Substitutions in a minibinder against YbiB

The target was the DNA-binding protein YbiB from Zoogloeaceae, possibly a single domain of it.

Target sequence: MKYGPIIKEIGRGAKGARDLDTAAAAALFGDILDGVVPELELGAILLAFRIKSEALPELLGFKQAMDARTVQVAVPEGPRCVVLPTYNGARRQANLMPLVALLLAREGVPVLIQGRHDFETRVSPFELLAALDLHPAADAVEASAQLAQRRIACIGVDKLLPGLDPLLALRLRMGVRASGHTMAKLIDPC

Starting binder: MKDAYEEIDEIAETAKSNEEFIERYAKAVRKRDYSDELLRFWAKDALLSGNISVSTLMERAEGSPRLQKAIKDVAKEFGLKID

Predicted starting complex, target first:
Amino acid sequence: MKYGPIIKEIGRGAKGARDLDTAAAAALFGDILDGVVPELELGAILLAFRIKSEALPELLGFKQAMDARTVQVAVPEGPRCVVLPTYNGARRQANLMPLVALLLAREGVPVLIQGRHDFETRVSPFELLAALDLHPAADAVEASAQLAQRRIACIGVDKLLPGLDPLLALRLRMGVRASGHTMAKLIDPC
Amino acid sequence: MKDAYEEIDEIAETAKSNEEFIERYAKAVRKRDYSDELLRFWAKDALLSGNISVSTLMERAEGSPRLQKAIKDVAKEFGLKID
Repeated sequence: MKYGPIIKEIGRGAKGARDLDTAAAAALFGDILDGVVPELELGAILLAFRIKSEALPELLGFKQAMDARTVQVAVPEGPRCVVLPTYNGARRQANLMPLVALLLAREGVPVLIQGRHDFETRVSPFELLAALDLHPAADAVEASAQLAQRRIACIGVDKLLPGLDPLLALRLRMGVRASGHTMAKLIDPC
Repeated sequence: MKDAYEEIDEIAETAKSNEEFIERYAKAVRKRDYSDELLRFWAKDALLSGNISVSTLMERAEGSPRLQKAIKDVAKEFGLKID
């Protein structure tokens, strides 16, 4: 009942759907990340946004809710940290991630690799990184230590933004990517 | 001559198992010199995504003249303004 009015507005169809304002979008995505949206309503909401597409005010609201819940990683003094997402969106980008990360770190730029592997038949980017002696950090404290020591760390999204991980996993049940996948590459733990 | 994309793609296409892919990938990455080519790949990908300005990317590359040069070269090549 709480989400029925929202679903009605965003789910009218691609031509009739109405956008949420930033505050409403932030409240909704906050509830999603907090795990309090029942699965039926969650599926309807995610599909409605995929069909409607997210408007800029809605993306801003989603970003606000996400930033409020993102675990921070400490960065050593010097250049700003580069955050590299790895969600296997494109095969070439996923295959080049370790090269880019190592190159940036060698040039003195701190690099935090964050992501999730959704494709069982592909080699995980974390497996490639591990073969290069870059093992995933167990938490943000360990990631902070790796950045201080090596200028490079990697960490699962489940450690940076726990509420987002189950949302991304829903692709396996829904068969499509949704708003969580759009937002995952915008996680800013630094 | 193969660039980094072509070499990694070839390993992915020709490896007979996930284990072979990982081994050949790690070997290729460890063997690679940190060439200006790879710096330009990074700069091009970052700038053409449209999500970061040249000036912001140059700030992130503070302390690396090689990275800053790659950023400037890509910006010039694609007509991007340096703010």

All structures and binding outcomes here came from prediction, and none was measured.

1. The first variant carried Tyr5Trp/Asn18Ile, in binder helices 1 and 2. The starting design could not be placed reliably on the target, so neither original residue had known contacts. The result was a loss of predicted affinity. The variant's placement was also uncertain, leaving no structural explanation.

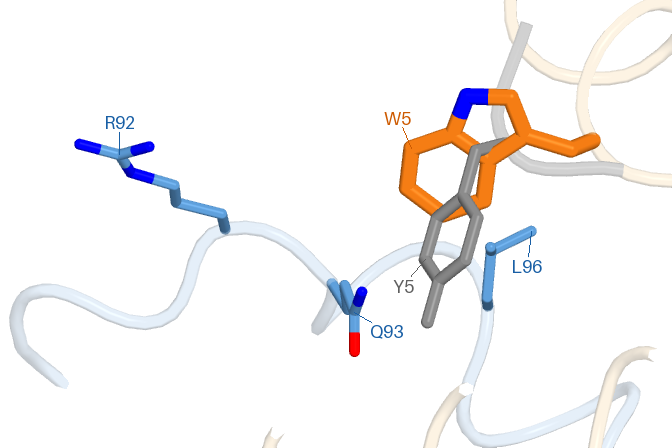
Tyr5Trp with target Arg92, Gln93 and Leu96, showing the old side chain in gray, the new one in orange and target residues in blue. Dashes in these pictures mark polar contacts in a single prediction; some don't hold up in repeat predictions, and the text doesn't count them.

2. Ile8Leu/Arg30Glu/Leu39Ile changed one residue in each of the first three helices, again without known partners. Predicted binding was weaker. No dependable binding mode emerged to show why, and the starting design remained the running best.

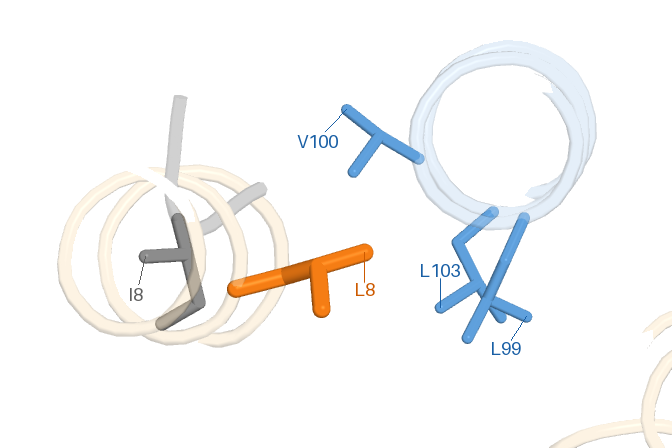
Ile8Leu with target Leu99, Val100 and Leu103, the old binder superimposed on the new pose.

3. Thr56Asp/Arg60Leu replaced two polar residues of helix 4 whose contacts were likewise undefined. The model expected binding to rise, and this became the running best. The binder now docked clearly, with Leu60 against target Val82 and Val109, while Asp56 found no consistent partner. Leucine plausibly suited these nonpolar valines better than a charged arginine, although neither substitution was tested alone.

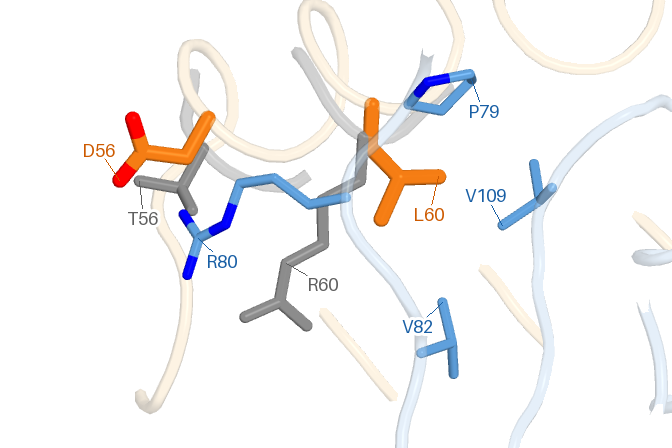
Thr56Asp/Arg60Leu with target Pro79, Arg80, Val82 and Val109.

4. Phe21Trp/Leu60Gln altered a helix 2 ring that lay against target Val123 and Leu128, along with the leucine on target Val82 and Val109. Per the model, the pair probably impaired recognition. The docking became uncertain again. A larger ring may have crowded one hydrophobic patch, or a polar amide may have suited the other poorly.

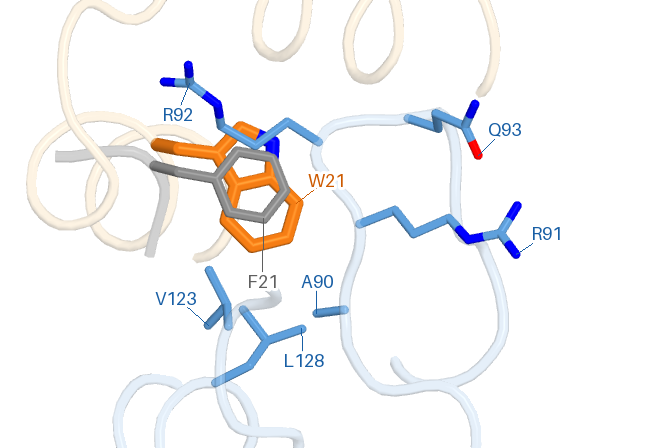
Phe21Trp with target Ala90 to Gln93, Val123 and Leu128.

5. Tyr25Val replaced a helix 2 tyrosine that hydrogen-bonded to the backbone of target Asn95 and rested against Asn95, Pro98 and Leu128. It brought a large loss of predicted affinity, and the binder no longer had a clear position. Valine, being short and without a hydroxyl, could probably reproduce neither the packing nor the bond.

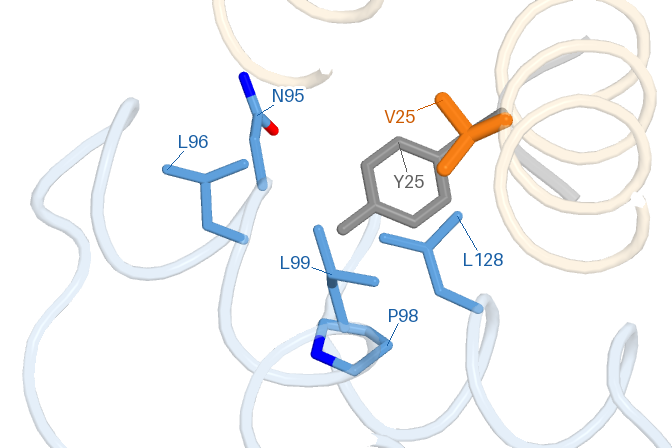
Tyr25Val with target Asn95, Pro98 and Leu128.

6. Arg30Phe, also in helix 2, replaced a residue that hydrogen-bonded to the target's Ala131 backbone, touched its Leu132 and formed a salt bridge with its Asp133. Modelled binding was much weaker, with no reliable docking. Phenylalanine offers nonpolar surface but no charge or side-chain hydrogen-bond donor, so lost polar interactions were a likely cause.

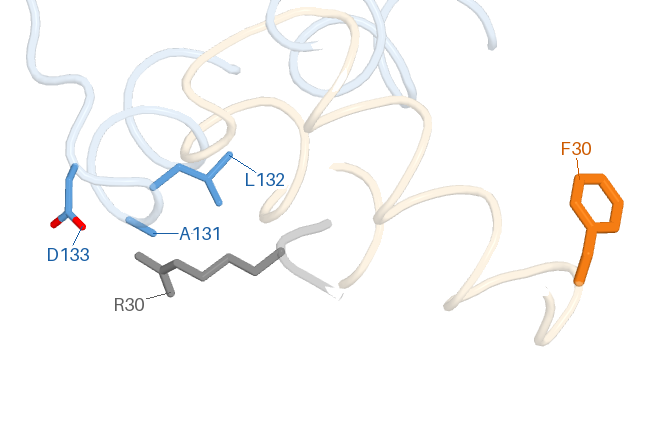
Arg30Phe with target Ala131, Leu132 and Asp133, the variant superimposed on the earlier pose.

7. Gly63Arg added a side chain at a loop position that had no lasting contact with the target. The model expected binding to rise, and the substitution was carried forward. Arg63 lay against target Pro79, although it also approached the like charge of target Arg151. Binder Leu39 and Glu62 gained contacts with target Glu107 and Pro79, respectively, while binder Arg66 came near target Arg106. The added packing apparently outweighed any repulsion.

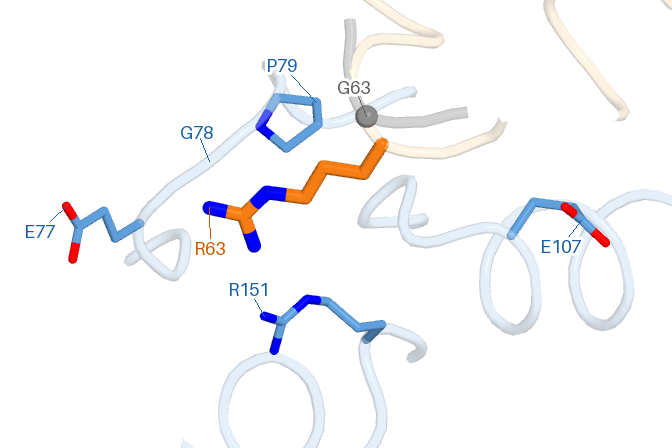
Gly63Arg with target Glu77 to Pro79, Glu107 and Arg151.

8. Tyr25Trp/Val29Ile enlarged two helix 2 residues: the tyrosine bonded to target Asn95, and a valine touching target Leu99 and Leu132. Per the model, this probably impaired recognition. Trp25 met target Pro98, Leu128 and Leu132 but made no hydrogen bond, Ile29 only grazed the surface, and binder Ile8 lost target Leu96. The missing bond or the extra bulk may have unsettled the fit.

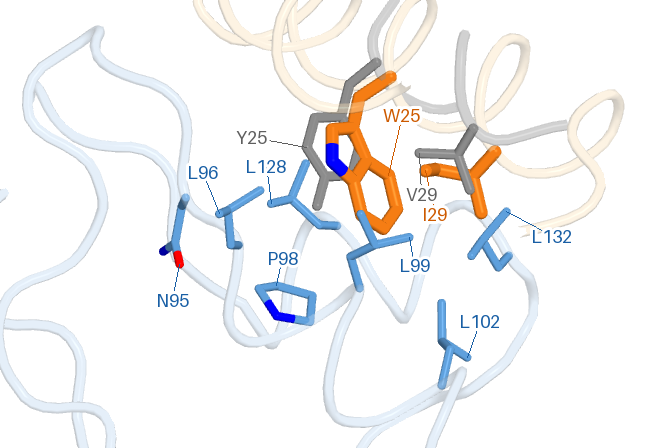
Tyr25Trp/Val29Ile with target Asn95, Pro98, Leu99, Leu128 and Leu132.

9. Asp56Lys/Ser64Asp changed a helix 4 residue that brushed target Arg80 and a loop serine hydrogen-bonded to target Glu107. The variant showed a large loss of predicted affinity and could not be placed with confidence. An aspartate beside that glutamate would be expected to repel it, though the charge reversal at binder position 56 may also have contributed.

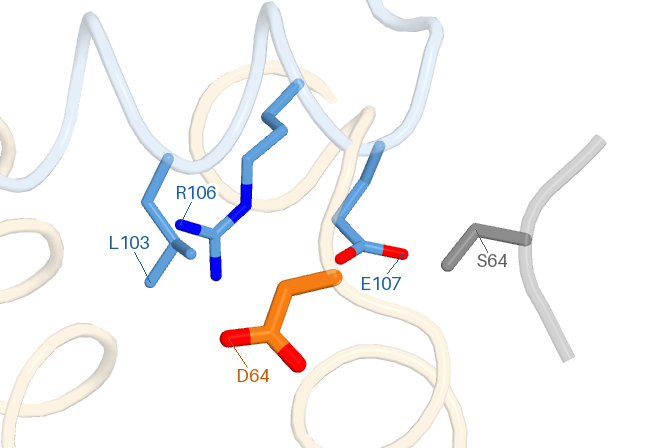
Ser64Asp with target Leu103, Arg106 and Glu107, the variant superimposed on the earlier pose.

10. Phe41Tyr added a hydroxyl to a helix 3 ring with no regular target partner. Computed binding was weaker. Tyr41 just reached target Gln93, binder Tyr34 shifted from target Leu99 to Glu107, and binder Ile22 gained target Leu128. These mixed changes did not explain the decline.

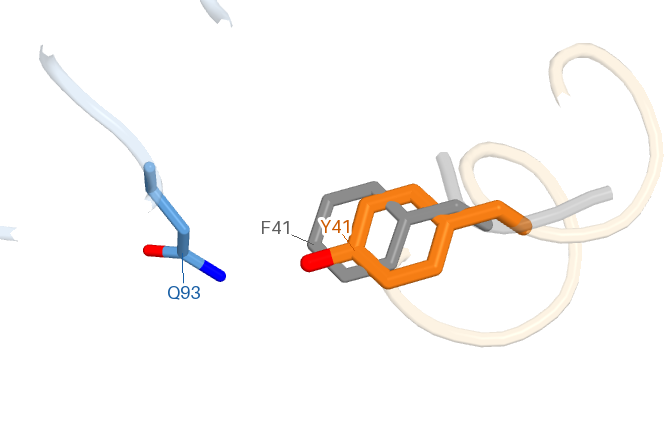
Phe41Tyr with target Gln93.

11. Tyr25Phe/Glu62Lys removed the hydroxyl from the tyrosine bonded to target Asn95 and reversed the charge of a loop residue touching target Pro79. The model expected binding to fall sharply. Phe25 retained only target Leu128, whereas Lys62 touched both target Gly78 and Pro79. The lost contacts suggested that the hydroxyl had held the ring in place, but an effect of the lysine could not be excluded.

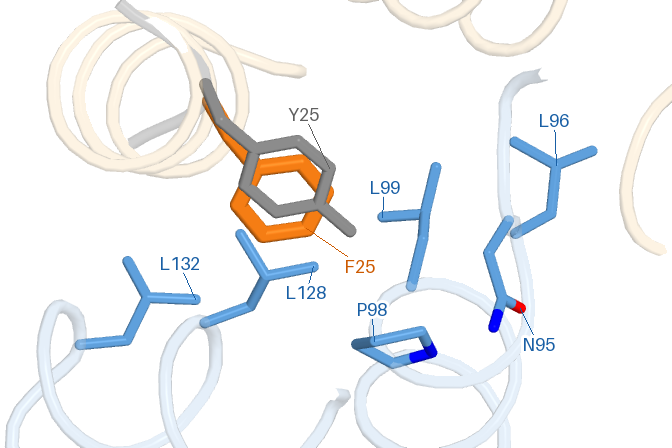
Tyr25Phe with target Asn95, Pro98, Leu99 and Leu128.

12. Trp42Met replaced a helix 3 ring that sat on target Val100 and Leu104. Per the model, recognition probably stayed intact, and the running best was unchanged. Met42 kept both partners and added target Leu103, suggesting that a flexible hydrophobic chain served about as well as an aromatic one.

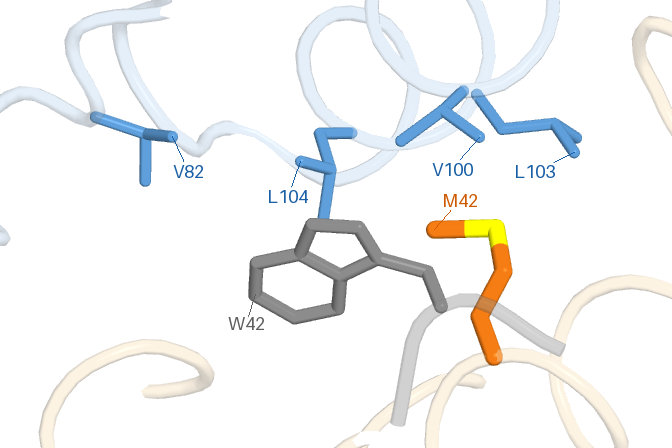
Trp42Met with target Val82, Val100, Leu103 and Leu104.

13. Asp33Ala/Tyr34Glu changed the end of helix 2, where the aspartate skimmed target Arg106 and the tyrosine leaned on target Leu99. The pair gave a gain in predicted affinity and was kept. Ala33 lightly touched target Leu99, Leu103 and Arg106, and the Glu34 backbone hydrogen-bonded to that arginine. Farther away, binder Ala15 and Asn18 gained hydrogen bonds to target Arg91, while binder Arg30 lost its salt bridge, which thus seemed dispensable. The benefit may have come from a broader resettling of the binder.

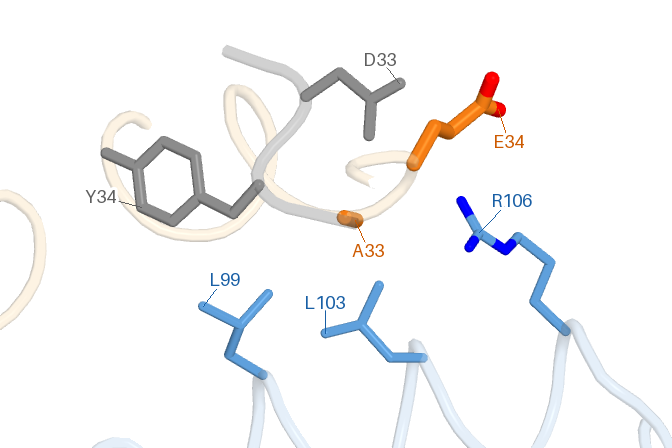
Asp33Ala/Tyr34Glu with target Leu99, Leu103 and Arg106, the old binder superimposed on the new pose.

14. Ala4Trp/Leu39Lys/Leu60His replaced residues in helices 1, 3 and 4 that touched, in turn, target Leu96, Glu107 and the pair Val82 and Val109. Predicted binding was much weaker. Trp4 added target Leu99 and Lys39 formed a salt bridge with target Glu107, but His60 gave up target Val109 and bonded to the backbone of target Arg80. The bonds to target Arg91 also vanished. Poorer cover of the valines was one possible cause, and the new contacts evidently did not compensate.

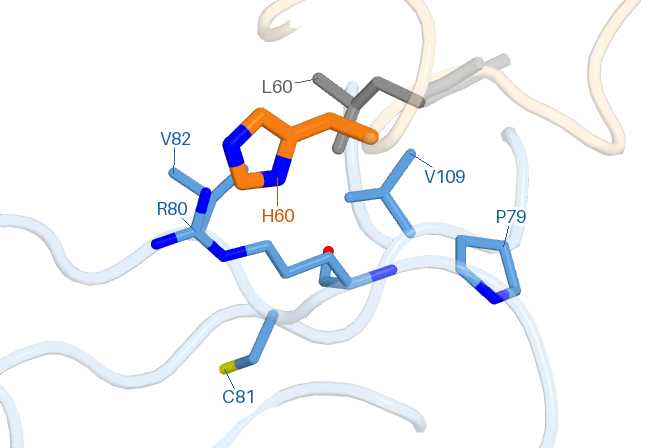
Leu60His with target Arg80, Val82 and Val109.

15. Tyr5Gln/Trp42Met/Glu62Arg changed a helix 1 residue on target Ala94 and Leu96, the helix 3 ring on target Val100 and Leu104, and a loop residue on target Gly78 and Pro79. The model expected binding to rise, making this the running best. Gln5 and Arg62 hydrogen-bonded to the target backbone at Ala94 and Gly78, respectively, and Met42 lay against target Leu103 and Leu104. Since Trp42Met alone had been neutral in an earlier design, the new backbone bonds were the likelier source of the gain.

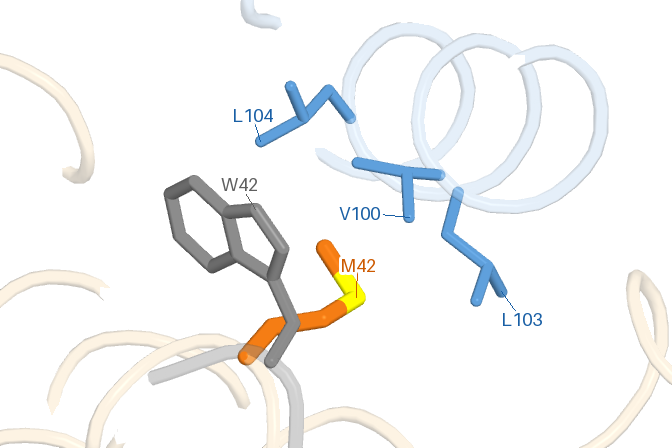
Trp42Met with target Val100, Leu103 and Leu104.

16. Asn18Pro/Phe41Tyr replaced a helix 2 asparagine that bonded to the target's Arg122 backbone and touched its Val123, together with the helix 3 ring that lacked a steady partner. Per the model, recognition was probably unaffected, and the pair was not kept. Pro18 only brushed those target residues, and Tyr41 made no stable contact. The asparagine's bond therefore seemed to matter little, unless the two effects cancelled.

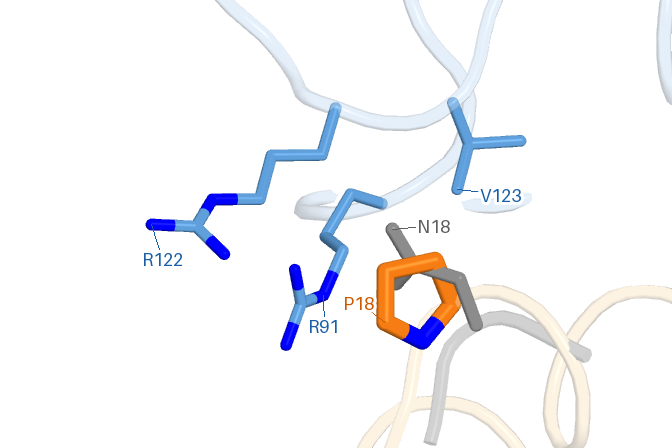
Asn18Pro with target Arg91, Arg122 and Val123.

The best design overall was variant 15, predicted to bind far better than the start through a confidently modelled interface. It carried Tyr5Gln/Asp33Ala/Tyr34Glu/Trp42Met/Thr56Asp/Arg60Leu/Glu62Arg/Gly63Arg.

Final binder: MKDAQEEIDEIAETAKSNEEFIERYAKAVRKRAESDELLRFMAKDALLSGNISVSDLMELARRSPRLQKAIKDVAKEFGLKID

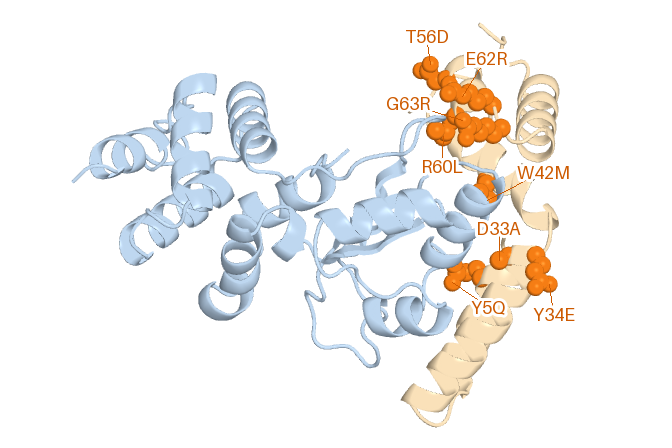
The final complex, with the target in pale blue, the binder in pale orange and side chains that differ from the start as orange spheres.

The predictions favored a hydrophobic binder face edged with hydrogen bonds, many to the target's backbone. Helix 2 carried much of it, with Phe21 on target Val123 and Leu128, Val29 on target Leu99 and Leu132, and two residues supported by single substitutions: Tyr25, offering a ring and a bond to target Asn95, and Arg30, reaching target Ala131 to Asp133. The model also favored leucine at binder position 60 against target Val82 and Val109, and accepted methionine or tryptophan at 42.

Around the edge, the preferred binder had Arg63 on target Pro79 and hydrogen-bond donors at positions 5, 62 and 64, though those three were only changed in combinations. The predictions argued against replacing binder Tyr25 or putting phenylalanine at 30. With less certainty, they also disfavored polar residues at 60, extra bulk at 21 or 29, and an acid at 64 facing target Glu107.